Researcher: The site on this bacterial SCP2 domain-containing protein is rich in methionine, greasy and flexible, with polar and charged groups around it. How does a nanobody grip such a surface?

The target sequence: MSETATAVQQIFDGMPERLNKGAAQGLDCVIQYELTGEGGGSHHTVIKDGSCEVVEGTHAKPSMTVTMDASDFVDMTQGRLDGMTAFMSGKLKVSGDMGLAMRLQTLFA

The starting nanobody: QVQLVESGGGLVQPGGSLRLSCAASGSFTINTLHGWYRQAPGKQRELVAHITGGGYTNYADSVKGRFTISRDNAKNTVYLQMNSLKPEDTAVYYCNEIELYVDDDEEGYFKPKDSWGQGTQVTVSS

A model of the two together, with the target as the first chain:
């Protein structure tokens, strides 16, 4: 497994513990991640009742989808790439619920 | 086409406060994001703070705890309250609006359309 693939797996494995329960209050949603390139793959998170479950694969009807190169995703999650910068440059692509997308940074601080 | 007009800049001593205002010609919606950026001479423009349509804020590390971004939807105005100012805060401050839209031809991805103000000078000097 590449260094990027290992980092991606570690990020998703850690998401339930990193979820900001206060910011997640009232959410009932599915966030789909489509990571491209070396180390990429499909994952989705189910957020409900202030908790988060990570599931491998593609959900049939996610609330929103994040699409980005796997190495950029690792950089962004580890603080080497600012999320707004990634969005404005096209590295971070987002579809679906815009209100949910705007909350994403506060959910996994 | 959205017009943004900044005001409230000026000369202030270290430790002082200023409140910047940015009046926008368009209405604010859930899909309208605002930010304050700054550019010091010889440096690249950097993010200071942003606020989403839902009211979520984010700040550069160098200003956390000292600066507060807010917006008044009734007045179509964005504010930056700057406290405990330091000489390092000296810069031209720019108001930014990002309108988010979906282009059906682009697989449903959100696209930004940004607008910028002319800037207001903030100078912190003893």
């Amino acid at each position: 497994m590449s260094e990027t693939a290992t980092a991606v797996q570690q990020i998703f494995d850690g998401m339930p513990e990193r979820l900001n329960k206060g910011a997640a209050q009232g959410l009932d949603c599915v966030i789909q991640y489509e990571l491209t390139g070396e180390g990429g793959g499909s994952h989705h998170t189910v957020i409900k009742d202030g908790s988060c479950e990570v599931v491998e694969g593609t959900h049939a009807k996610p609330s929103m989808t994040v699409t980005m190169d796997a190495s950029d995703f690792v950089d962004m999650t580890q603080g080497r790439l600012d999320g707004m910068t990634a969005f404005m440059s096209g590295k971070l692509k987002v579809s679906g619920d815009m209100g949910l997308a705007m909350r994403l940074q506060t959910l996994f601080a | 086409q959205v017009q943004l007009v900044e005001s409230g800049g000026g000369l202030v001593q270290p430790g002082g406060s200023l409140r910047l205002s940015c009046a926008a010609s368009g209405s604010f919606t859930i899909n309208t994001l605002h930010g304050w950026y700054r550019q010091a001479p010889g440096k690249q423009r950097e993010l200071v703070a942003h606020i989403t349509g839902g009211g979520y804020t984010n700040y550069a590390d160098s200003v956390k705890g000292r600066f507060t971004i807010s917006r008044d939807n009734a007045k179509n105005t964005v504010y930056l309250q700057m406290n405990s100012l330091k000489p390092e805060d000296t810069a031209v401050y720019y108001c930014n609006e990002i309108e988010l839209y979906v282009d059906d031809d682009e697989e449903g991805y959100f696209k930004p359309k940004d607008s910028w103000g002319q800037g207001t000078q903030v100078t912190v000097s003893s």

Modeller: We can follow that through swaps in the binder, numbering each chain sequentially rather than by an antibody scheme. Every structure and outcome here is computed, not measured. At the start, the binder's CDR3 loop covers the target's Phe87, Met88 and Met98 and meets a strand at Val94, while CDR1 and CDR2 reach the target's Met102.

Researcher: For the first step, summarise the consequence of isoleucine 98 to valine with glycine 108 to glutamate.

Modeller: Greatly reduced predicted binding, with no reliable pose. In CDR3, Ile98 rests on the target's Met88, and Gly108 grazes its strand. Shortening one or adding bulk and charge to the other could be responsible. We keep the starting design.

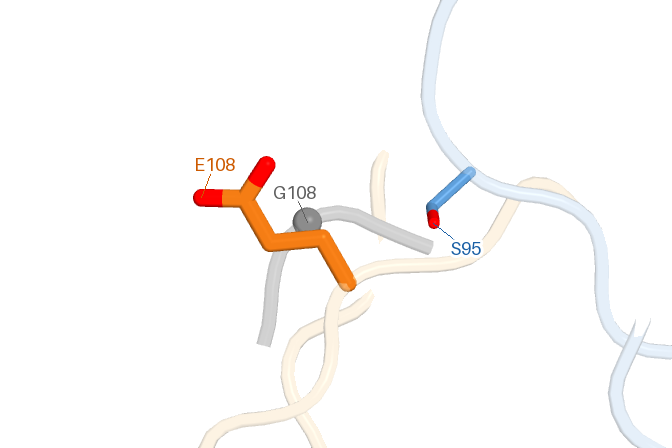
Glycine 108 to glutamate near target Ser95, with the old residue gray, the new orange and the target blue. The close-ups each come from a single predicted structure, whose polar contacts are dashed; the discussion ignores those that don't recur across predictions.

Researcher: What's the likely effect of leucine 33 to phenylalanine with phenylalanine 110 to leucine?

Modeller: Likely a loss in binding, though the model cannot place this variant with confidence. CDR1's Leu33 touches the target's Met102, while CDR3's Phe110 spreads from target Phe87 to Met98. Either reshaping might spoil the fit, and neither is kept.

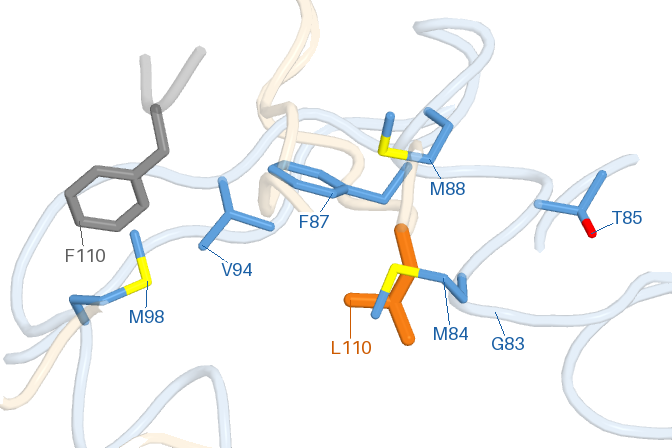
Phenylalanine 110 to leucine, overlaid on the earlier pose, with target Phe87, Val94 and Met98.

Researcher: Would isoleucine 30 to glutamate with threonine 52 to aspartate strengthen the grip?

Modeller: Yes, it strengthens predicted binding, and this becomes the working design. Position 30 in CDR1 has no lasting contact either way. In CDR2, Asp52 touches the target's Met102 as threonine does, and the binder's Tyr109 picks up target Ser95. These contacts don't clearly explain the gain.

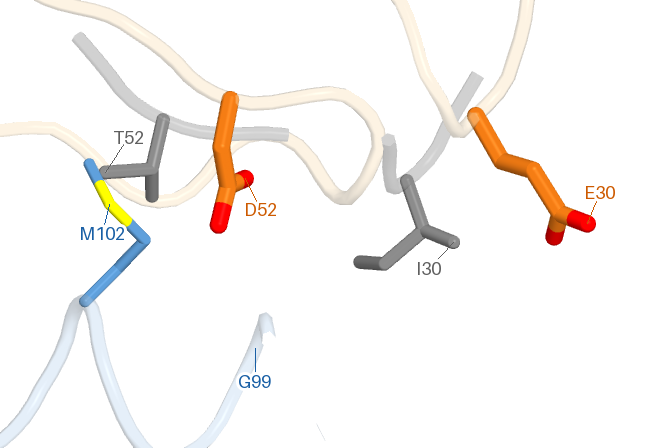
Threonine 52 to aspartate and isoleucine 30 to glutamate, with target Gly99 and Met102.

Researcher: How does binding shift, if at all, with leucine 100 to isoleucine and phenylalanine 110 to leucine?

Modeller: It shifts sharply downward in the prediction, leaving no trustworthy pose, so both are dropped. Both original CDR3 residues lie against the target's Phe87 and Met98. Moving one's branch point while removing the other's ring may disturb that shared packing.

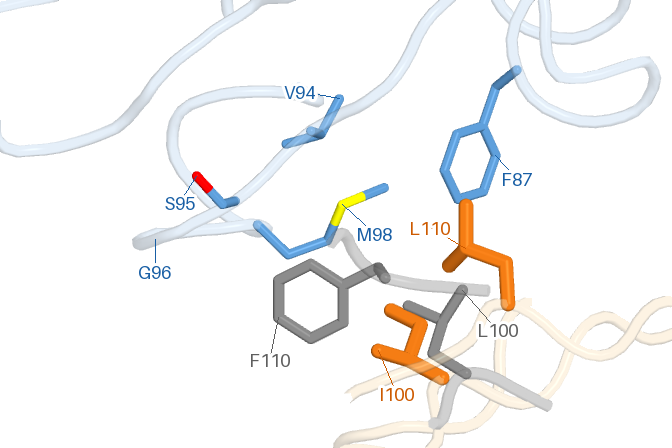
Phenylalanine 110 to leucine and leucine 100 to isoleucine, overlaid on the earlier pose, with target Phe87 and Met98.

Researcher: Quick check on glycine 108 to valine: gain, loss, or wash?

Modeller: A large predicted loss, and the pose is uncertain. Gly108 only brushes the target's Val94 and Ser95. I infer that the loop needs glycine's small size or backbone freedom, which would also fit the earlier glutamate variant. Glycine stays.

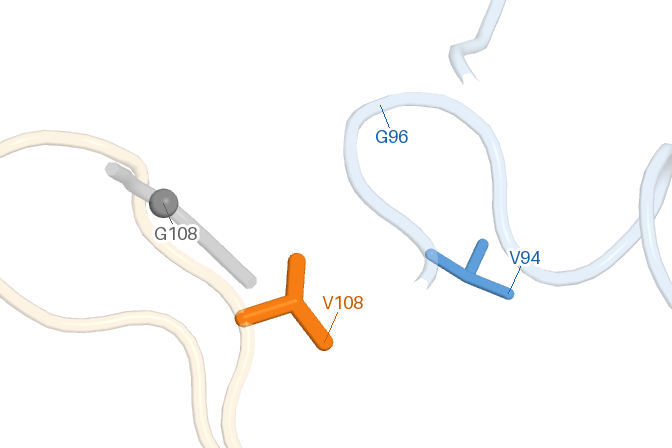
Glycine 108 to valine, overlaid on the earlier pose, with target Val94 and Gly96.

Researcher: Does aspartate 114 to isoleucine compromise recognition?

Modeller: No, predicted recognition improves greatly, and we carry the swap forward. Both residues at this CDR3 position touch the target's Met88, but isoleucine offers a greasy partner without the cost of burying a charge. That plausibly lets the framework settle in: the binder's Tyr37 and Trp116 now reach Met88, and its Leu47 meets target Asp82.

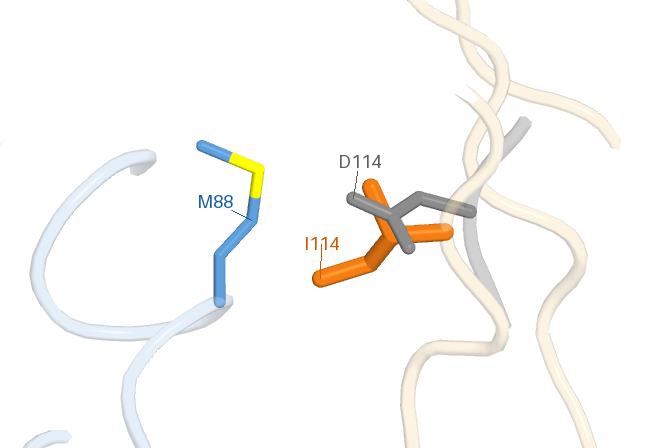
Aspartate 114 to isoleucine beside target Met88.

Researcher: Summarise the consequence of tyrosine 56 to lysine with tyrosine 109 to histidine.

Modeller: Much reduced predicted binding, so both tyrosines stay. CDR2's Tyr56 lies against the target's Arg103 and hydrogen-bonds to its Thr106. Lysine loses both interactions, though it touches target Gln105 and Thr106, and its positive charge may sit badly near arginine. In CDR3, His109 loses tyrosine's hydrogen bond to target Thr67. The binder's Trp116 also leaves target Met88.

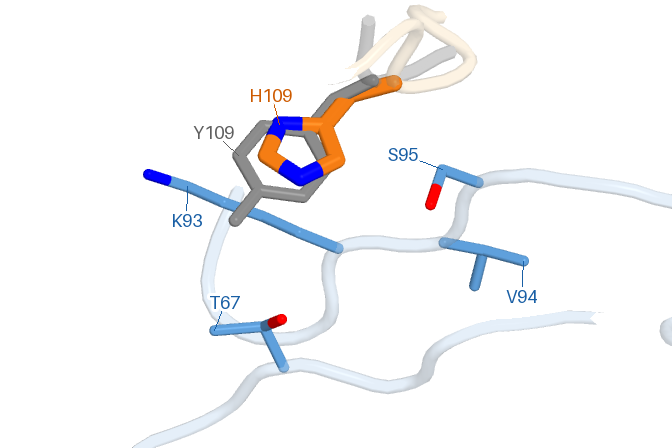
Tyrosine 109 to histidine, with target Thr67, Lys93 and Ser95.

Researcher: What's the likely effect of glutamate 107 to aspartate with isoleucine 114 to aspartate?

Modeller: Likely a large loss, so neither is kept. CDR3's position 107 gives up only a faint touch on target Ser95. Asp114 still meets the target's Met88, but the binder's Tyr37, Leu47 and His50 lose their contacts. Since this reverses the swap we just adopted, the returning charge is the likelier cause.

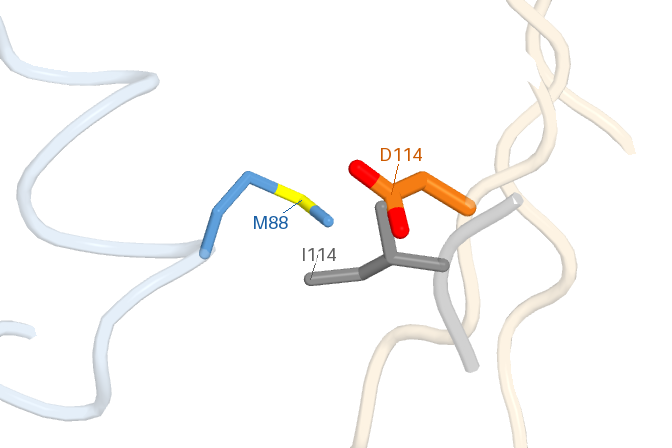
Isoleucine 114 to aspartate beside target Met88.

Researcher: Would isoleucine 98 to tyrosine with isoleucine 114 to threonine strengthen the grip?

Modeller: No, the modelled grip weakens greatly, and both isoleucines stay. The pose moves, with Tyr98 meeting the target's Met84 instead of Met88. Thr114 still touches Met88, but the binder's Tyr37, Leu47 and His50 disengage. Added bulk or added polarity could unsettle this patch.

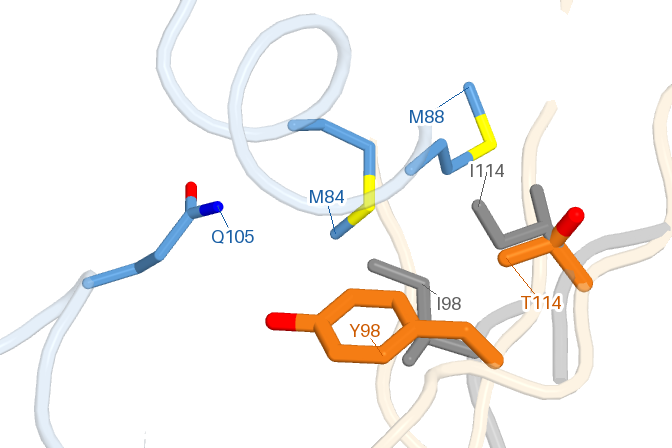
Isoleucine 98 to tyrosine and isoleucine 114 to threonine, the old binder overlaid on the new pose, with target Met84 and Met88.

Researcher: How does binding shift with phenylalanine 110 to threonine?

Modeller: It doesn't shift appreciably in the prediction, and Phe110 stays. Threonine loses packing on the target's Phe87, Val94 and Ser95, but retains Met98 and the backbone hydrogen bond to Val94. That bond needs no ring, which may explain the tolerance.

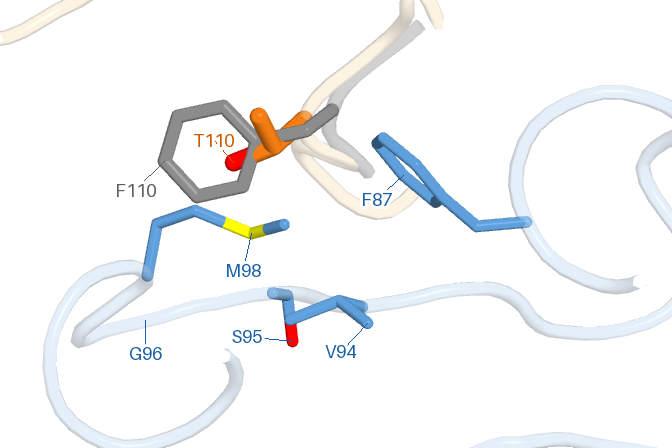
Phenylalanine 110 to threonine, with target Phe87, Val94 and Met98.

Researcher: Tyrosine 56 to leucine with proline 112 to methionine: gain, loss, or wash?

Modeller: A large predicted loss, so we discard both. Leu56 keeps the target's Arg103 but has no hydroxyl for its Thr106. In CDR3, Met112 adds target Met84 to proline's contacts with Phe87 and Met88, yet the binder's Tyr37, Leu47 and His50 come away. Proline's compact rigidity may matter more than extra reach.

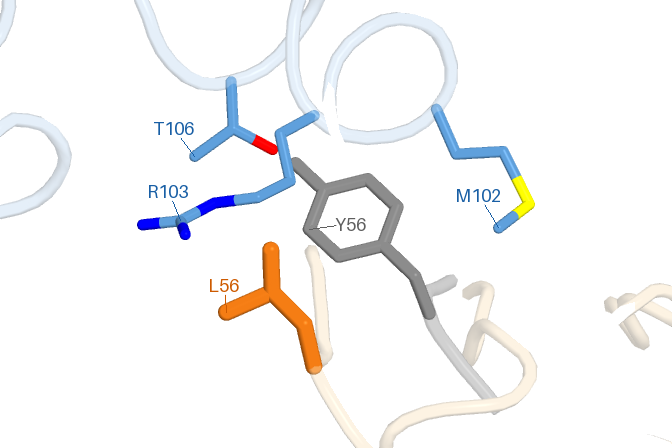
Tyrosine 56 to leucine, with target Met102, Arg103 and Thr106.

Researcher: Does leucine 100 to tyrosine with tyrosine 109 to valine compromise recognition?

Modeller: No, predicted recognition improves, and both join the working design. Tyr100 keeps leucine's partners, the target's Phe87 and Met98, and a ring generally suits aromatic and sulfur-bearing neighbours. Val109 gives up target Thr67 and Ser95 but holds Lys93, which now forms a salt bridge with the binder's Glu106. Valine may make room for that pairing, but neither swap is isolated.

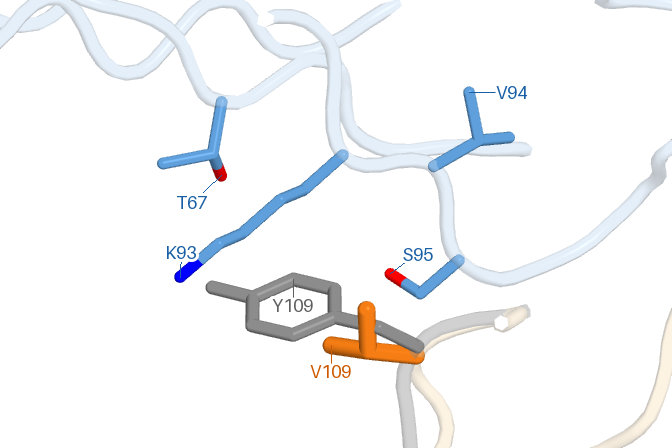
Tyrosine 109 to valine, with target Thr67, Lys93 and Ser95.

Researcher: Summarise the consequence of phenylalanine 110 to threonine on this new background.

Modeller: Reduced predicted binding, so phenylalanine remains. Threonine keeps the backbone bond and touches the target's Phe87 and Met98, but no longer packs against its strand. The binder's Tyr100 also loses target Phe87, and its Glu106 stops packing on target Lys93. The ring apparently matters more with these new neighbours.

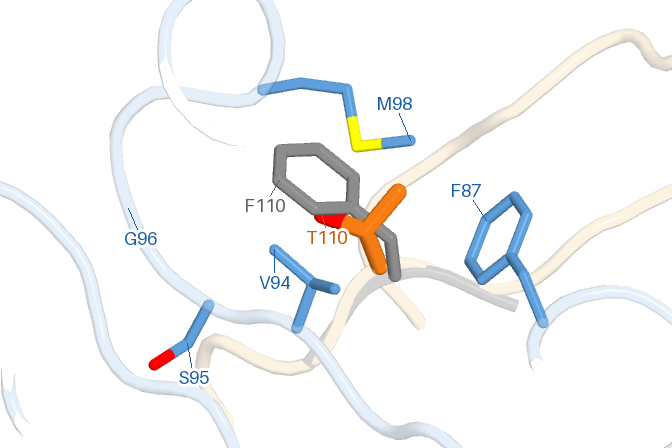
Phenylalanine 110 to threonine, with target Phe87, Ser95 and Met98.

Researcher: What's the likely effect of valine 109 to tyrosine with isoleucine 114 to aspartate?

Modeller: Likely a large loss, and neither is kept. Tyr109 regains the target's Ser95, but the pose moves, Asp114 has no stable contact with target Met88, and the salt bridge disappears. This fits aspartate's earlier poor showing, though tyrosine may contribute.

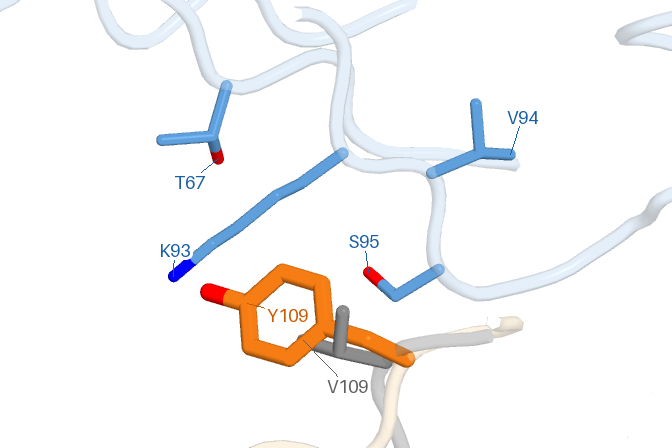
Valine 109 to tyrosine, with target Lys93 and Ser95.

Researcher: Would isoleucine 114 to leucine strengthen the grip?

Modeller: No, it weakens the predicted grip, so isoleucine stays. Both touch the target's Met88, and the contacts don't explain the difference. With the two so alike in greasiness, I infer that shape matters too.

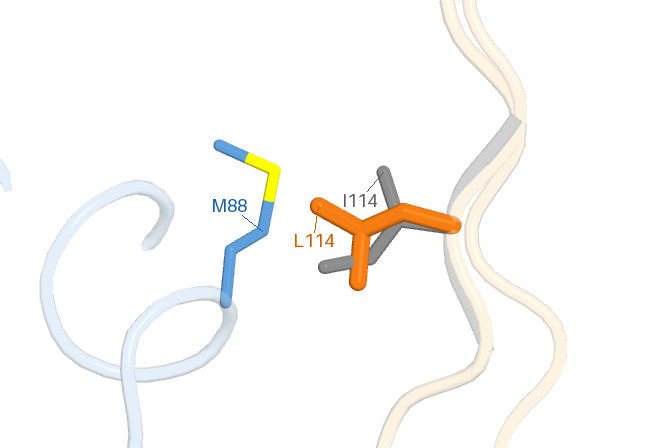
Isoleucine 114 to leucine beside target Met88.

Researcher: How does binding shift with leucine 33 to tyrosine and isoleucine 98 to glycine?

Modeller: It shifts steeply downward in the model, and we keep neither. Tyr33 retains leucine's contacts with the target's Met84 and Met102, but Gly98 abandons its Phe87 and Met88, probably leaving a hollow. The binder's Tyr56 also loses its hydrogen bond. The added ring could share the blame.

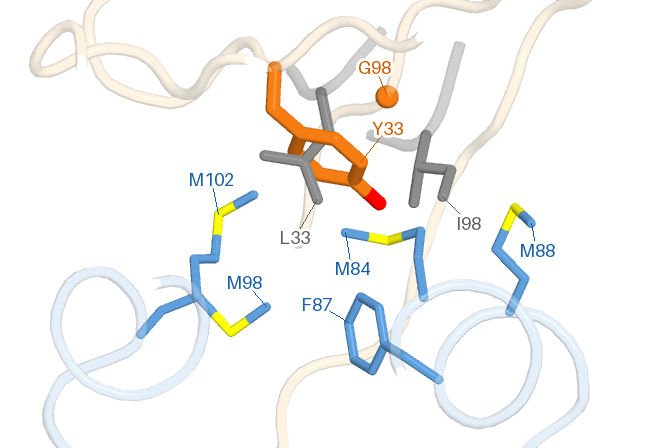
Leucine 33 to tyrosine and isoleucine 98 to glycine, with target Met84, Phe87, Met88 and Met102.

Researcher: Leucine 33 to methionine with isoleucine 114 to leucine: gain, loss, or wash?

Modeller: A predicted loss, so the working design stands. Met33 adds the target's Phe87 to Met84 and Met102, while Leu114 still touches its Met88. Leu114 alone already fares worse, and methionine's extra reach doesn't rescue it.

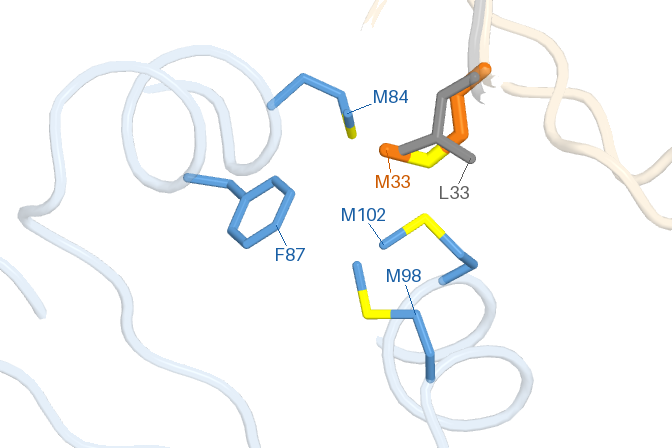
Leucine 33 to methionine, with target Met84, Phe87 and Met102.

Researcher: Does valine 109 to tyrosine with phenylalanine 110 to glycine compromise recognition?

Modeller: Yes, predicted recognition is badly compromised, and both are dropped. Tyr109 spreads along the target's strand, but Gly110 loses phenylalanine's packing and the backbone bond to target Val94, which threonine preserves. Glycine may leave this stretch too floppy to pair with the strand.

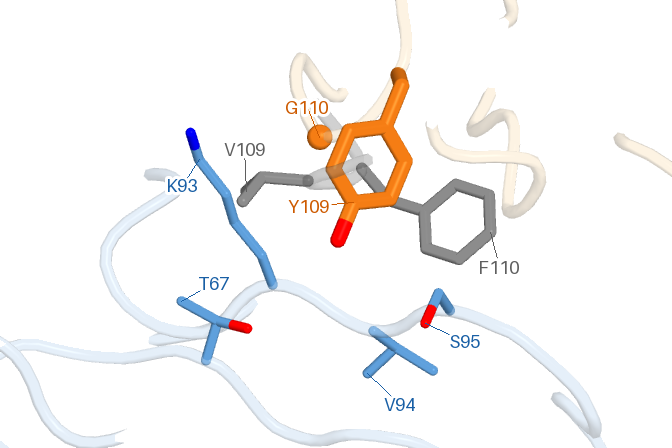
Phenylalanine 110 to glycine and valine 109 to tyrosine, the old binder overlaid on the new pose, with target Lys93, Val94 and Ser95.

Researcher: Summarise the consequence of tyrosine 100 to serine with isoleucine 114 to valine.

Modeller: Reduced predicted binding, and neither is kept. Ser100 touches the target's Phe87 but loses its Met98, while Val114 still meets its Met88. Both side chains shrink, so either may cover the greasy surface less well.

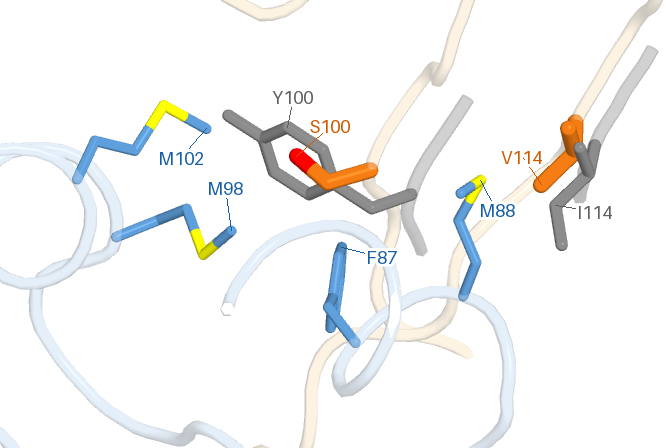
Tyrosine 100 to serine and isoleucine 114 to valine, with target Phe87, Met88 and Met98.

Researcher: Which design comes out best overall?

Modeller: The one carrying Glu30, Asp52, Tyr100, Val109 and Ile114. It is predicted to bind far better than the start, with a confidently modelled interface.

Its sequence: QVQLVESGGGLVQPGGSLRLSCAASGSFTENTLHGWYRQAPGKQRELVAHIDGGGYTNYADSVKGRFTISRDNAKNTVYLQMNSLKPEDTAVYYCNEIEYYVDDDEEGVFKPKISWGQGTQVTVSS

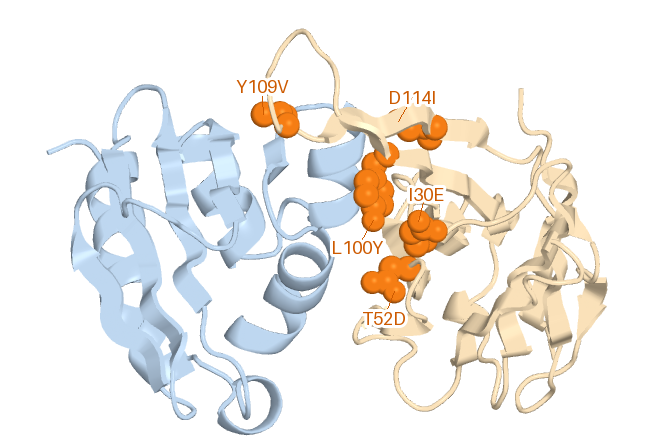
The final complex, target pale blue and binder pale orange, with changed side chains as orange spheres.

Researcher: So what does this target want from a binder?

Modeller: The predictions favor close nonpolar cover of the target's Met88, by the binder's Ile98, Pro112 and Ile114 and its framework Tyr37 and Trp116. Isoleucine at 114 has the clearest support. They also favor the rings of binder Tyr100 and Phe110 against target Phe87 and Met98, and binder Leu33 against target Met84 and Met102.

Around that core, the favored design has a backbone bond from position 110 to target Val94, a hydrogen bond from Tyr56 to target Thr106, and Glu106 paired with target Lys93, alongside a compact Val109. It also keeps Glu30 and Asp52, whose joint benefit remains unexplained.

The predictions argue against aspartate at binder position 114 and against replacing Gly108. Less firmly, since those swaps come in pairs, they discourage changing Tyr56, Ile98 or Pro112, or stripping position 110 down to glycine.